# Mutating a minibinder against 2-iminobutanoate/2-iminopropanoate deaminase

The target is 2-iminobutanoate/2-iminopropanoate deaminase from Atribacterota.

Target sequence: MDSIQVVVAGPKNVPYSGALYAGDFIYVSGQVPLDESKQVVGEDIETQTTFVLEKIETLLAKAGANLNHIVKTTVFLTDMKNFSKMNEAYGKKFKDIYPCRSCIEVGQLPAPVLIEIEAIAYFPKK

Starting binder: NEALRELFNFFKILVGSKMDVSFAMLIFLISDLKEAAEEEEDKEIKKALEKLSKKLRKKAKKVNYKDKKEARKLLKTFYKELKKIVKKE

Backbone model:
Amino acid sequence: MDSIQVVVAGPKNVPYSGALYAGDFIYVSGQVPLDESKQVVGEDIETQTTFVLEKIETLLAKAGANLNHIVKTTVFLTDMKNFSKMNEAYGKKFKDIYPCRSCIEVGQLPAPVLIEIEAIAYFPKK
Amino acid sequence: NEALRELFNFFKILVGSKMDVSFAMLIFLISDLKEAAEEEEDKEIKKALEKLSKKLRKKAKKVNYKDKKEARKLLKTFYKELKKIVKKE
């Protein structure tokens, strides 16, 4: 009951998990808009935001959860001028409750991308 | 083959759900197919999983994800193909 459960393992040979279930929460590592071959998906912020949120949605589905269970996101942008367009794409992915959110501009992300999003979902077990 | 079991179960969950099919979803399934193939000891099953992965990648690039019926049909088609492979194992 109190143990940490790996929902999604991280990439091979890196020191992080993809997603963990602990207590009533699912913690999702920051997602970047890279495909299975490490290629960037989309050239604009709208496409990259959508893809990242869909990656998070897919990871949550492995635990039986969905985007509506998210209670917190952190959005990392390489350029705050993208904030409004990011918001537009981001807003389309949530229906009932918007998560709590921080959005910050960072000097660099670990890939040549415009955005990274991490998430925490509330999903109590029965 | 644990990876194949996990892939089959996840595929089944996605087919039975009402989730919209997205490119990201298919990318995860492609990755899981590749992992199952790497773990597979049976040469014929391994080749089938590799072929399925490549076929899914090609189709995933061409799907109009705004057409929810087209995207879901693709998911269901590939689930049926995976079921045939699993029955041979």

The structures and binding effects here may be plausible, but all are computed, not measured.

## 1. A24I, M25L, F28M

These mutations sit in binder helix 2. Ala24 rests against the target's Phe51, Glu54 and Lys55, Met25 grazes Thr58, and Phe28 lies on Lys55, Thr58 and Leu59. Modeled together, they appear to impair binding. No reliable pose emerges. Crowding at 24 or losing the ring at 28 could be responsible, and the starting binder remains the working design.

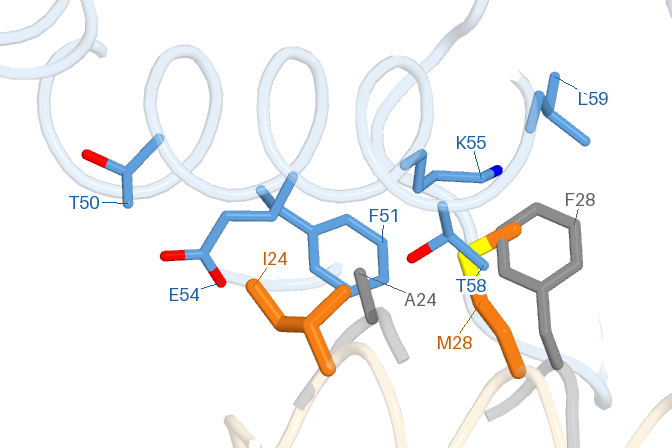
A24I and F28M near the target's Phe51, Glu54, Lys55, Thr58 and Leu59, with old side chains gray, new ones orange and target residues blue. Here and below, any dashes link polar atoms that lie close in one sampled model; only those that persist from model to model count as bonds in the text.

## 2. R57K

Arg57, in binder helix 3, forms salt bridges with the target's loop residues Asp35 and Glu36. With this mutation, the binder is predicted to bind far more strongly. Lysine makes the same contacts, so they don't explain the gain, though a slimmer side chain may fit this loop more easily. R57K enters the working design.

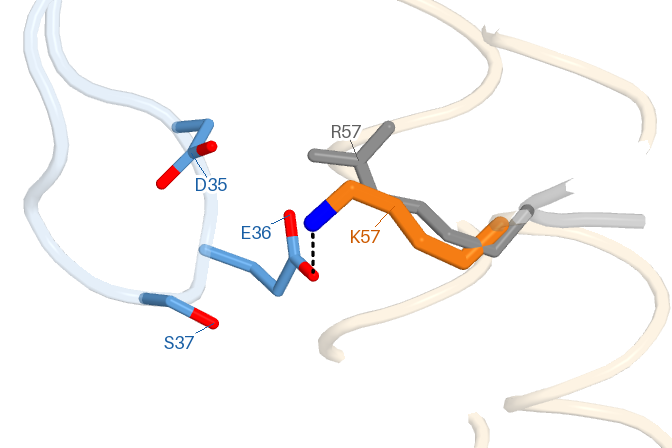
R57K with the target's Asp35, Glu36 and Ser37.

## 3. I30V, K76E

The binder's Ile30 leans on target Glu36, while Lys76 in helix 4 has no lasting contact. The predicted call for this pair: binding is about flat. Val30 still reaches Glu36, suggesting the extra methyl matters little, although binder Ile27 loses target Phe51. Neither mutation is kept.

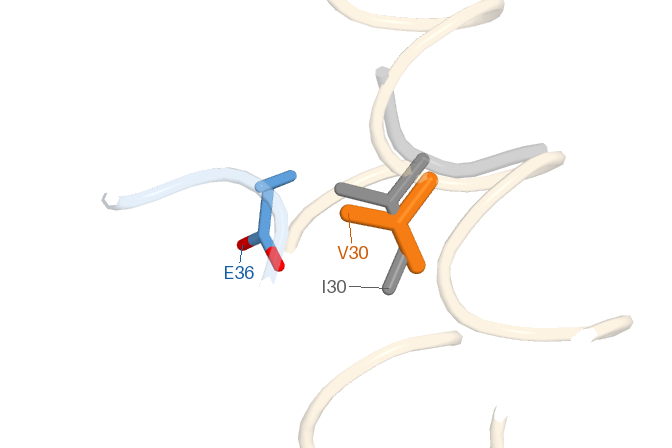
I30V beside the target's Glu36.

## 4. I27V, A60Y

Ile27 in binder helix 2 touches the target's Asp35, Glu36 and Phe51, and Ala60 in helix 3 makes no regular contact. With both mutations in place, predicted binding falls. Val27 keeps the same partners, and Tyr60 hydrogen-bonds to Glu36. The binder's Lys57 and Lys61 gain polar contacts with that loop, but its Lys34 loses a salt bridge to Glu36. This mixed exchange leaves the cause unclear, and the pair is dropped.

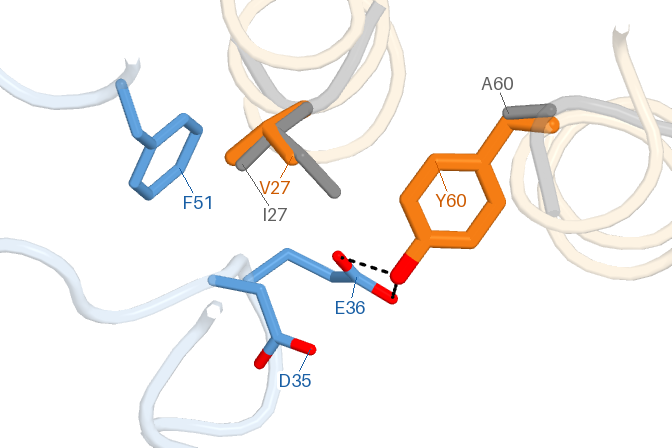
I27V and A60Y with the target's Asp35, Glu36 and Phe51.

## 5. I27V, K68Y

The same trim of Ile27 now comes with a mutation at Lys68, which sits in binder helix 4 without a stable target partner. In the model, this combination appears to weaken binding. Tyr68 hydrogen-bonds to target Glu54 and a few other contacts form, but binder Lys34 and Lys57 both lose salt bridges to Glu36. Added contacts evidently guarantee nothing, and the working design stands.

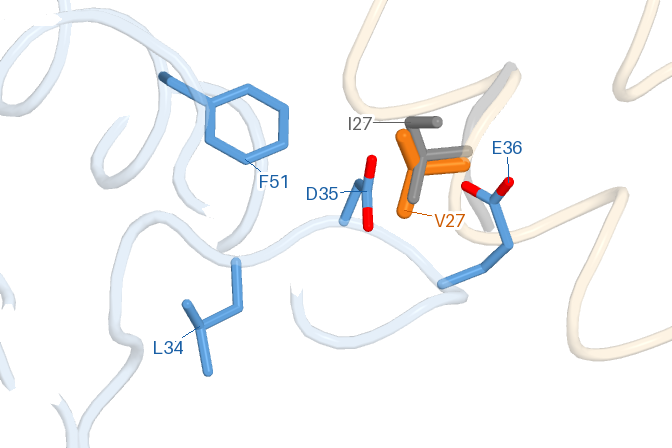
I27V with the target's Leu34, Asp35, Glu36 and Phe51.

## 6. F23R, I27V, V86A

Phe23 in binder helix 2 covers the target's Val41 and Phe51, next to Ile27 and its partners Asp35, Glu36 and Phe51. Val86 in helix 4 has no lasting contact. Mutated this way, the binder is expected to bind more strongly.

Arg23 keeps both hydrophobic contacts and adds a salt bridge to Asp35. Binder Lys57 gains a hydrogen bond to target Ser37, while Lys34 again loses Glu36. Arginine's long stem and charged tip plausibly suit a hydrophobic patch with an acidic rim, though its contribution isn't isolated. All three mutations carry forward.

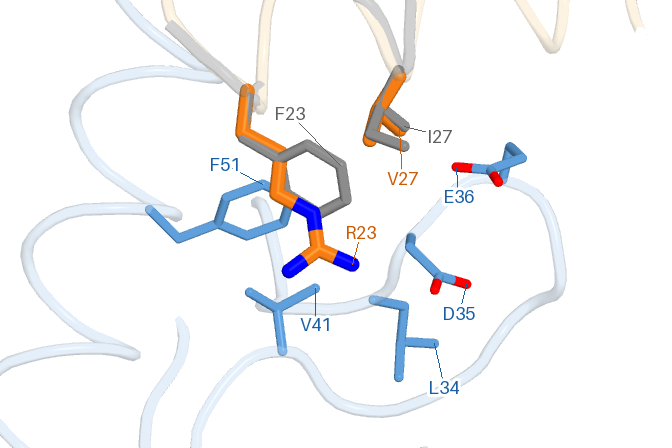
F23R and I27V with the target's Asp35, Glu36, Val41 and Phe51.

## 7. E44K

Glu44 in binder helix 3 has no regular target partner. The computed verdict on reversing its charge is that binding is essentially flat. Lys44 finds no partner either, probably being too distant to matter, and is not kept.

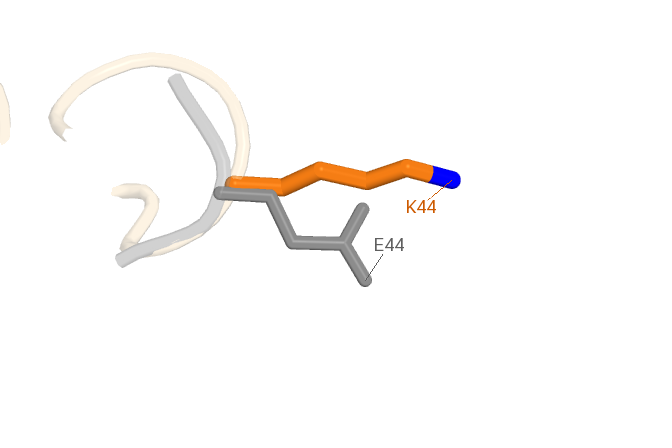
E44K, with no target residue close enough to draw.

## 8. I13V

Ile13 in binder helix 1 touches target Lys62. With valine in place, predicted binding stays about level. The shorter side chain only brushes target Ala61, suggesting that this Lys62 contact is dispensable. The working design keeps Ile13.

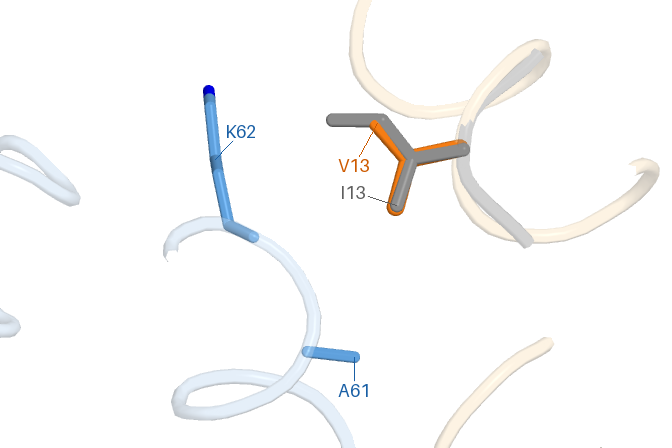
I13V near the target's Ala61 and Lys62.

## 9. S22M, I30Y

Ser22, in the binder loop before helix 2, sits against target Glu54, and Ile30 against Glu36. Modeling both mutations suggests severely impaired binding. The variant has no dependable pose. Both side chains grow at existing contacts, so crowding is a reasonable guess, but either could be responsible. Both are discarded.

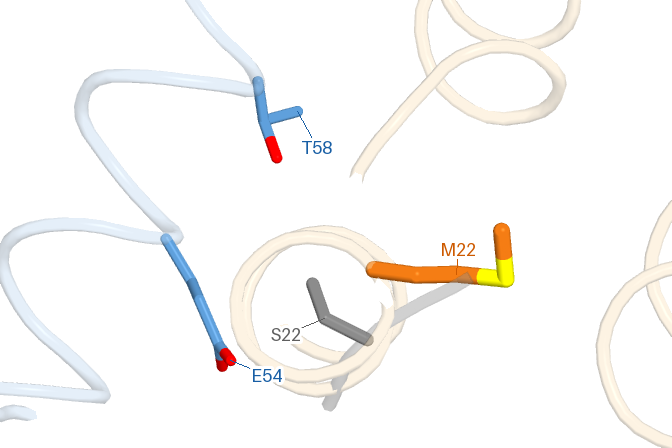
S22M near the target's Glu54 and Thr58, with the variant laid onto the earlier design's pose.

## 10. L14R, A24S, F28Y

Binder Leu14 skims target Ala61, while Ala24 and Phe28 cover the target helix from Phe51 to Leu59. So altered, the binder is predicted to bind far less strongly. No trustworthy pose is found. Hydroxyls at 24 and 28 may be costly to bury without hydrogen-bond partners, though Arg14 could also contribute. None is kept.

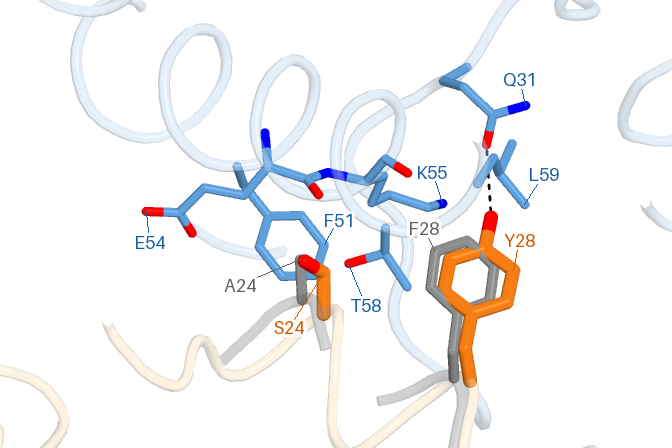
A24S and F28Y with the target's Phe51, Glu54, Lys55, Thr58 and Leu59.

## 11. V27N, S31A

In binder helix 2, Val27 meets the target's Asp35, Glu36 and Phe51, and Ser31 just reaches Glu36. Here the prediction is that binding is down. Asn27 retains only Glu36, Ala31 remains marginal, and binder Lys57 no longer rests against Glu36. A polar amide is probably a poor neighbor for Phe51's ring. The working design is unchanged.

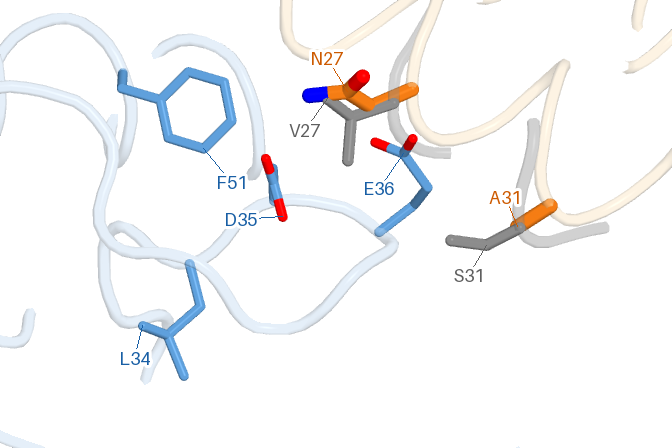
V27N and S31A with the target's Asp35, Glu36 and Phe51.

## 12. I13A, L14E, S31N

The binder's Ile13 contacts target Lys62, while Leu14 and Ser31 lightly touch Ala61 and Glu36, respectively. With these mutations, computed binding falls steeply. Ala13 loses contact, and Glu14 and Asn31 stay peripheral. Binder Phe10 gains target Ala61 as Met19 loses it. Such modest shifts hardly explain the drop, but removing two large hydrophobic residues may unsettle helix 1. The variant is set aside.

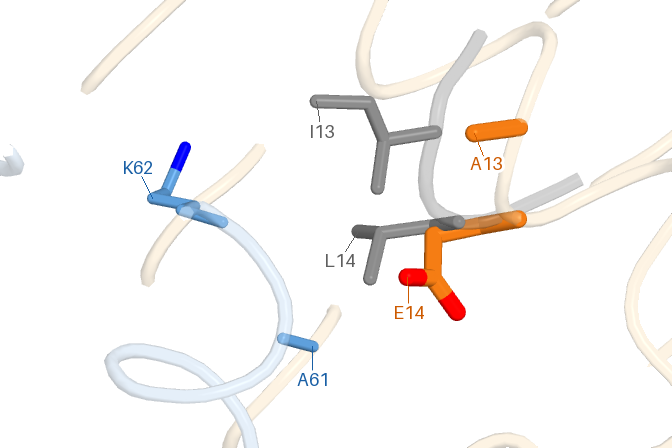
I13A and L14E near the target's Ala61 and Lys62.

## 13. Y65I

Tyr65 lies in a binder loop with no persistent target contact. Isoleucine modeled here appears to leave binding largely unaffected. It doesn't engage the target either, and the working design keeps tyrosine.

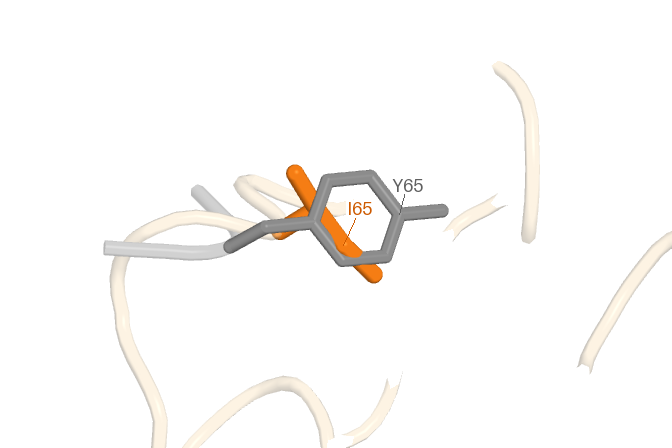
Y65I, with no target residue within drawing range.

## 14. M19R, A24Q, F28M

Binder loop residue Met19 lies against the target's Glu57 and Ala61, farther along the helix that Ala24 and Phe28 cover. With all three mutated, the binder is expected to bind much less strongly.

Arg19 and Gln24 hydrogen-bond to the target backbone at Ala65 and Lys55, respectively, and Met28 reaches Val8 and Lys62. However, the pose shifts: binder Phe10 loses Thr58, Ser22 loses Glu54, and Arg23 trades Asp35 for Glu36. Glutamine may be too large for alanine's place, although this variant cannot single it out. Nothing carries forward.

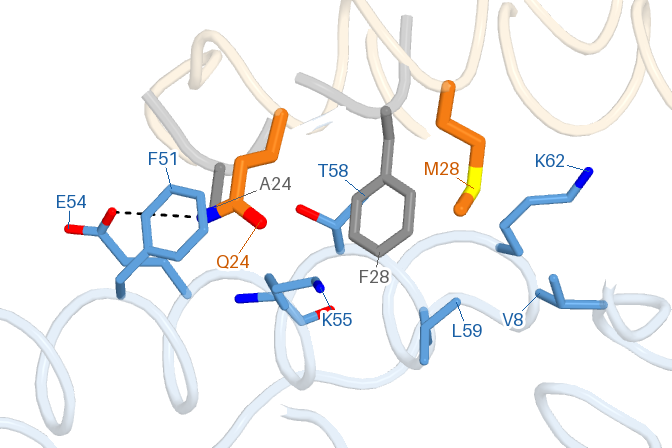
A24Q and F28M with the target's Val8, Phe51, Glu54, Lys55, Thr58, Leu59 and Lys62.

## 15. K57S

Binder Lys57 now rests on target Glu36 and hydrogen-bonds to Ser37. The predicted call for serine: binding is roughly flat. Ser57 hydrogen-bonds to Glu36 instead. Positive charge thus seems optional here, and the earlier gain may have come from shedding arginine's bulky tip. Lys57 stays.

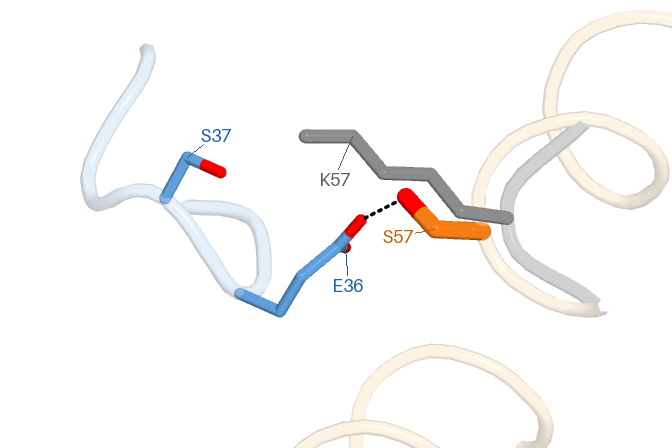
K57S with the target's Glu36 and Ser37.

## 16. D32E, A60Y

Asp32 in binder helix 2 only grazes target Lys62 at this stage, and Ala60 has no steady partner. With both mutations in place, predicted binding rises.

Glu32 remains marginal, while Tyr60 lies against target Glu36 and hydrogen-bonds to it. Binder Phe28 gains Val8 and Lys62 but loses Lys55, Phe10 gains Ala61, and Arg23 loses its Asp35 salt bridge. Tyrosine's ring and hydroxyl could suit the glutamate's stem and carboxylate. Yet it made the same contacts in variant 4, so any benefit probably depends on its surroundings. Both mutations join the working design.

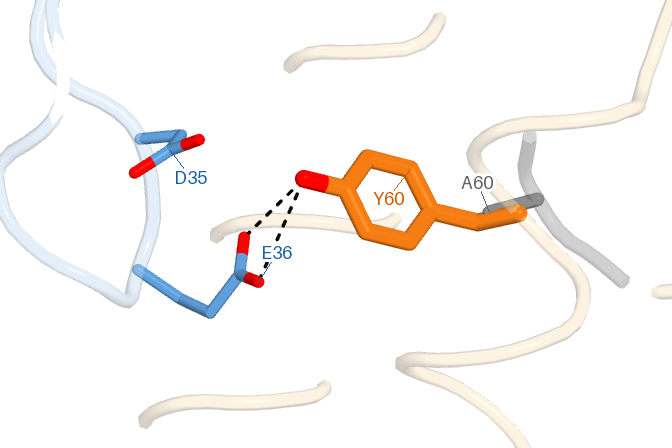
A60Y with the target's Asp35 and Glu36.

## 17. Y65I

Binder Tyr65, still without a regular target contact, is mutated again in the updated working design. This time the model suggests impaired binding. Ile65 makes no contact itself, but binder Tyr60 loses its hydrogen bond to Glu36, Arg23 loses Val41 and Phe28 loses Val8, although Lys57 regains a Glu36 salt bridge. Given the neutral result in variant 13, the effect looks indirect and dependent on background. Tyr65 stays.

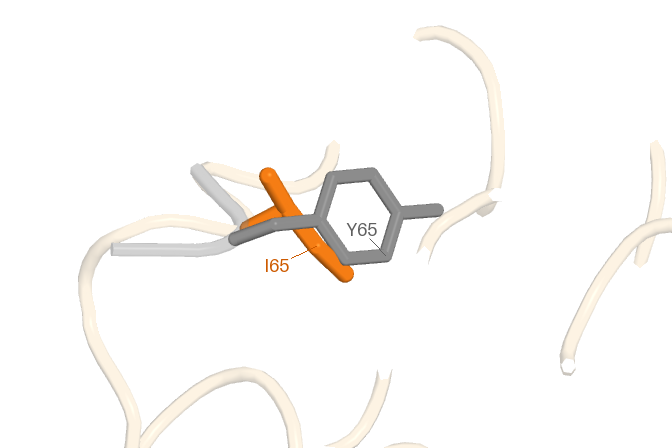
Y65I, again with no target residue near enough to show.

## 18. V27F, K57D

Binder Val27 touches the target's Asp35, Glu36 and Phe51, and Lys57 meets Glu36 and Ser37. Carrying both mutations, the binder is predicted to bind far more weakly. No convincing pose remains. Phenylalanine may overfill valine's space, and aspartate may repel the acidic loop, but the two effects can't be separated. Neither mutation is kept.

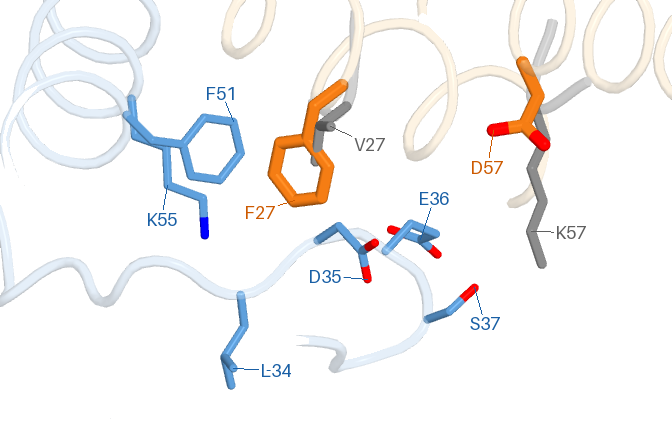
V27F and K57D with the target's Asp35, Glu36, Ser37 and Phe51.

## What the predictions favor

The best design is variant 16, carrying F23R, I27V, D32E, R57K, A60Y and V86A. It has a confidently modeled interface and is predicted to bind far better than the starting binder.

Final sequence: NEALRELFNFFKILVGSKMDVSRAMLVFLISELKEAAEEEEDKEIKKALEKLSKKLKKKYKKVNYKDKKEARKLLKTFYKELKKIAKKE

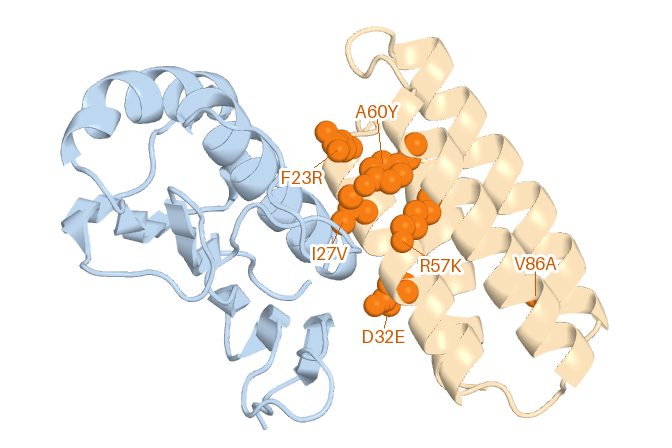
The final complex, with the target pale blue, the binder pale orange and side chains that differ from the start as orange spheres.

Along the target helix from Phe51 to Lys62, the predictions favor a close, mostly hydrophobic fit: small Ala24 and aromatic Phe28 on the binder, flanked by Phe10, Met19 and Ser22. Binder position 27 seems to need a modest aliphatic residue beside Phe51, and Arg23 offers a long stem to Val41 and Phe51.

At the target's Asp35–Ser37 loop, the models favor hydrogen-bond donors: lysine or serine rather than arginine at binder position 57, and tyrosine at 60 in a suitable background. Isoleucine or valine serves at 30, and binder Glu38 adds a salt bridge to target Lys12.

The changes to avoid are extra bulk at binder positions 22, 24 and 30, polar or aromatic residues at 27, replacing Phe28, stripping hydrophobic residues from 13 and 14 together, and an acid at 57. Each was tried only alongside other mutations, so these cautions are inferences from the predicted outcomes.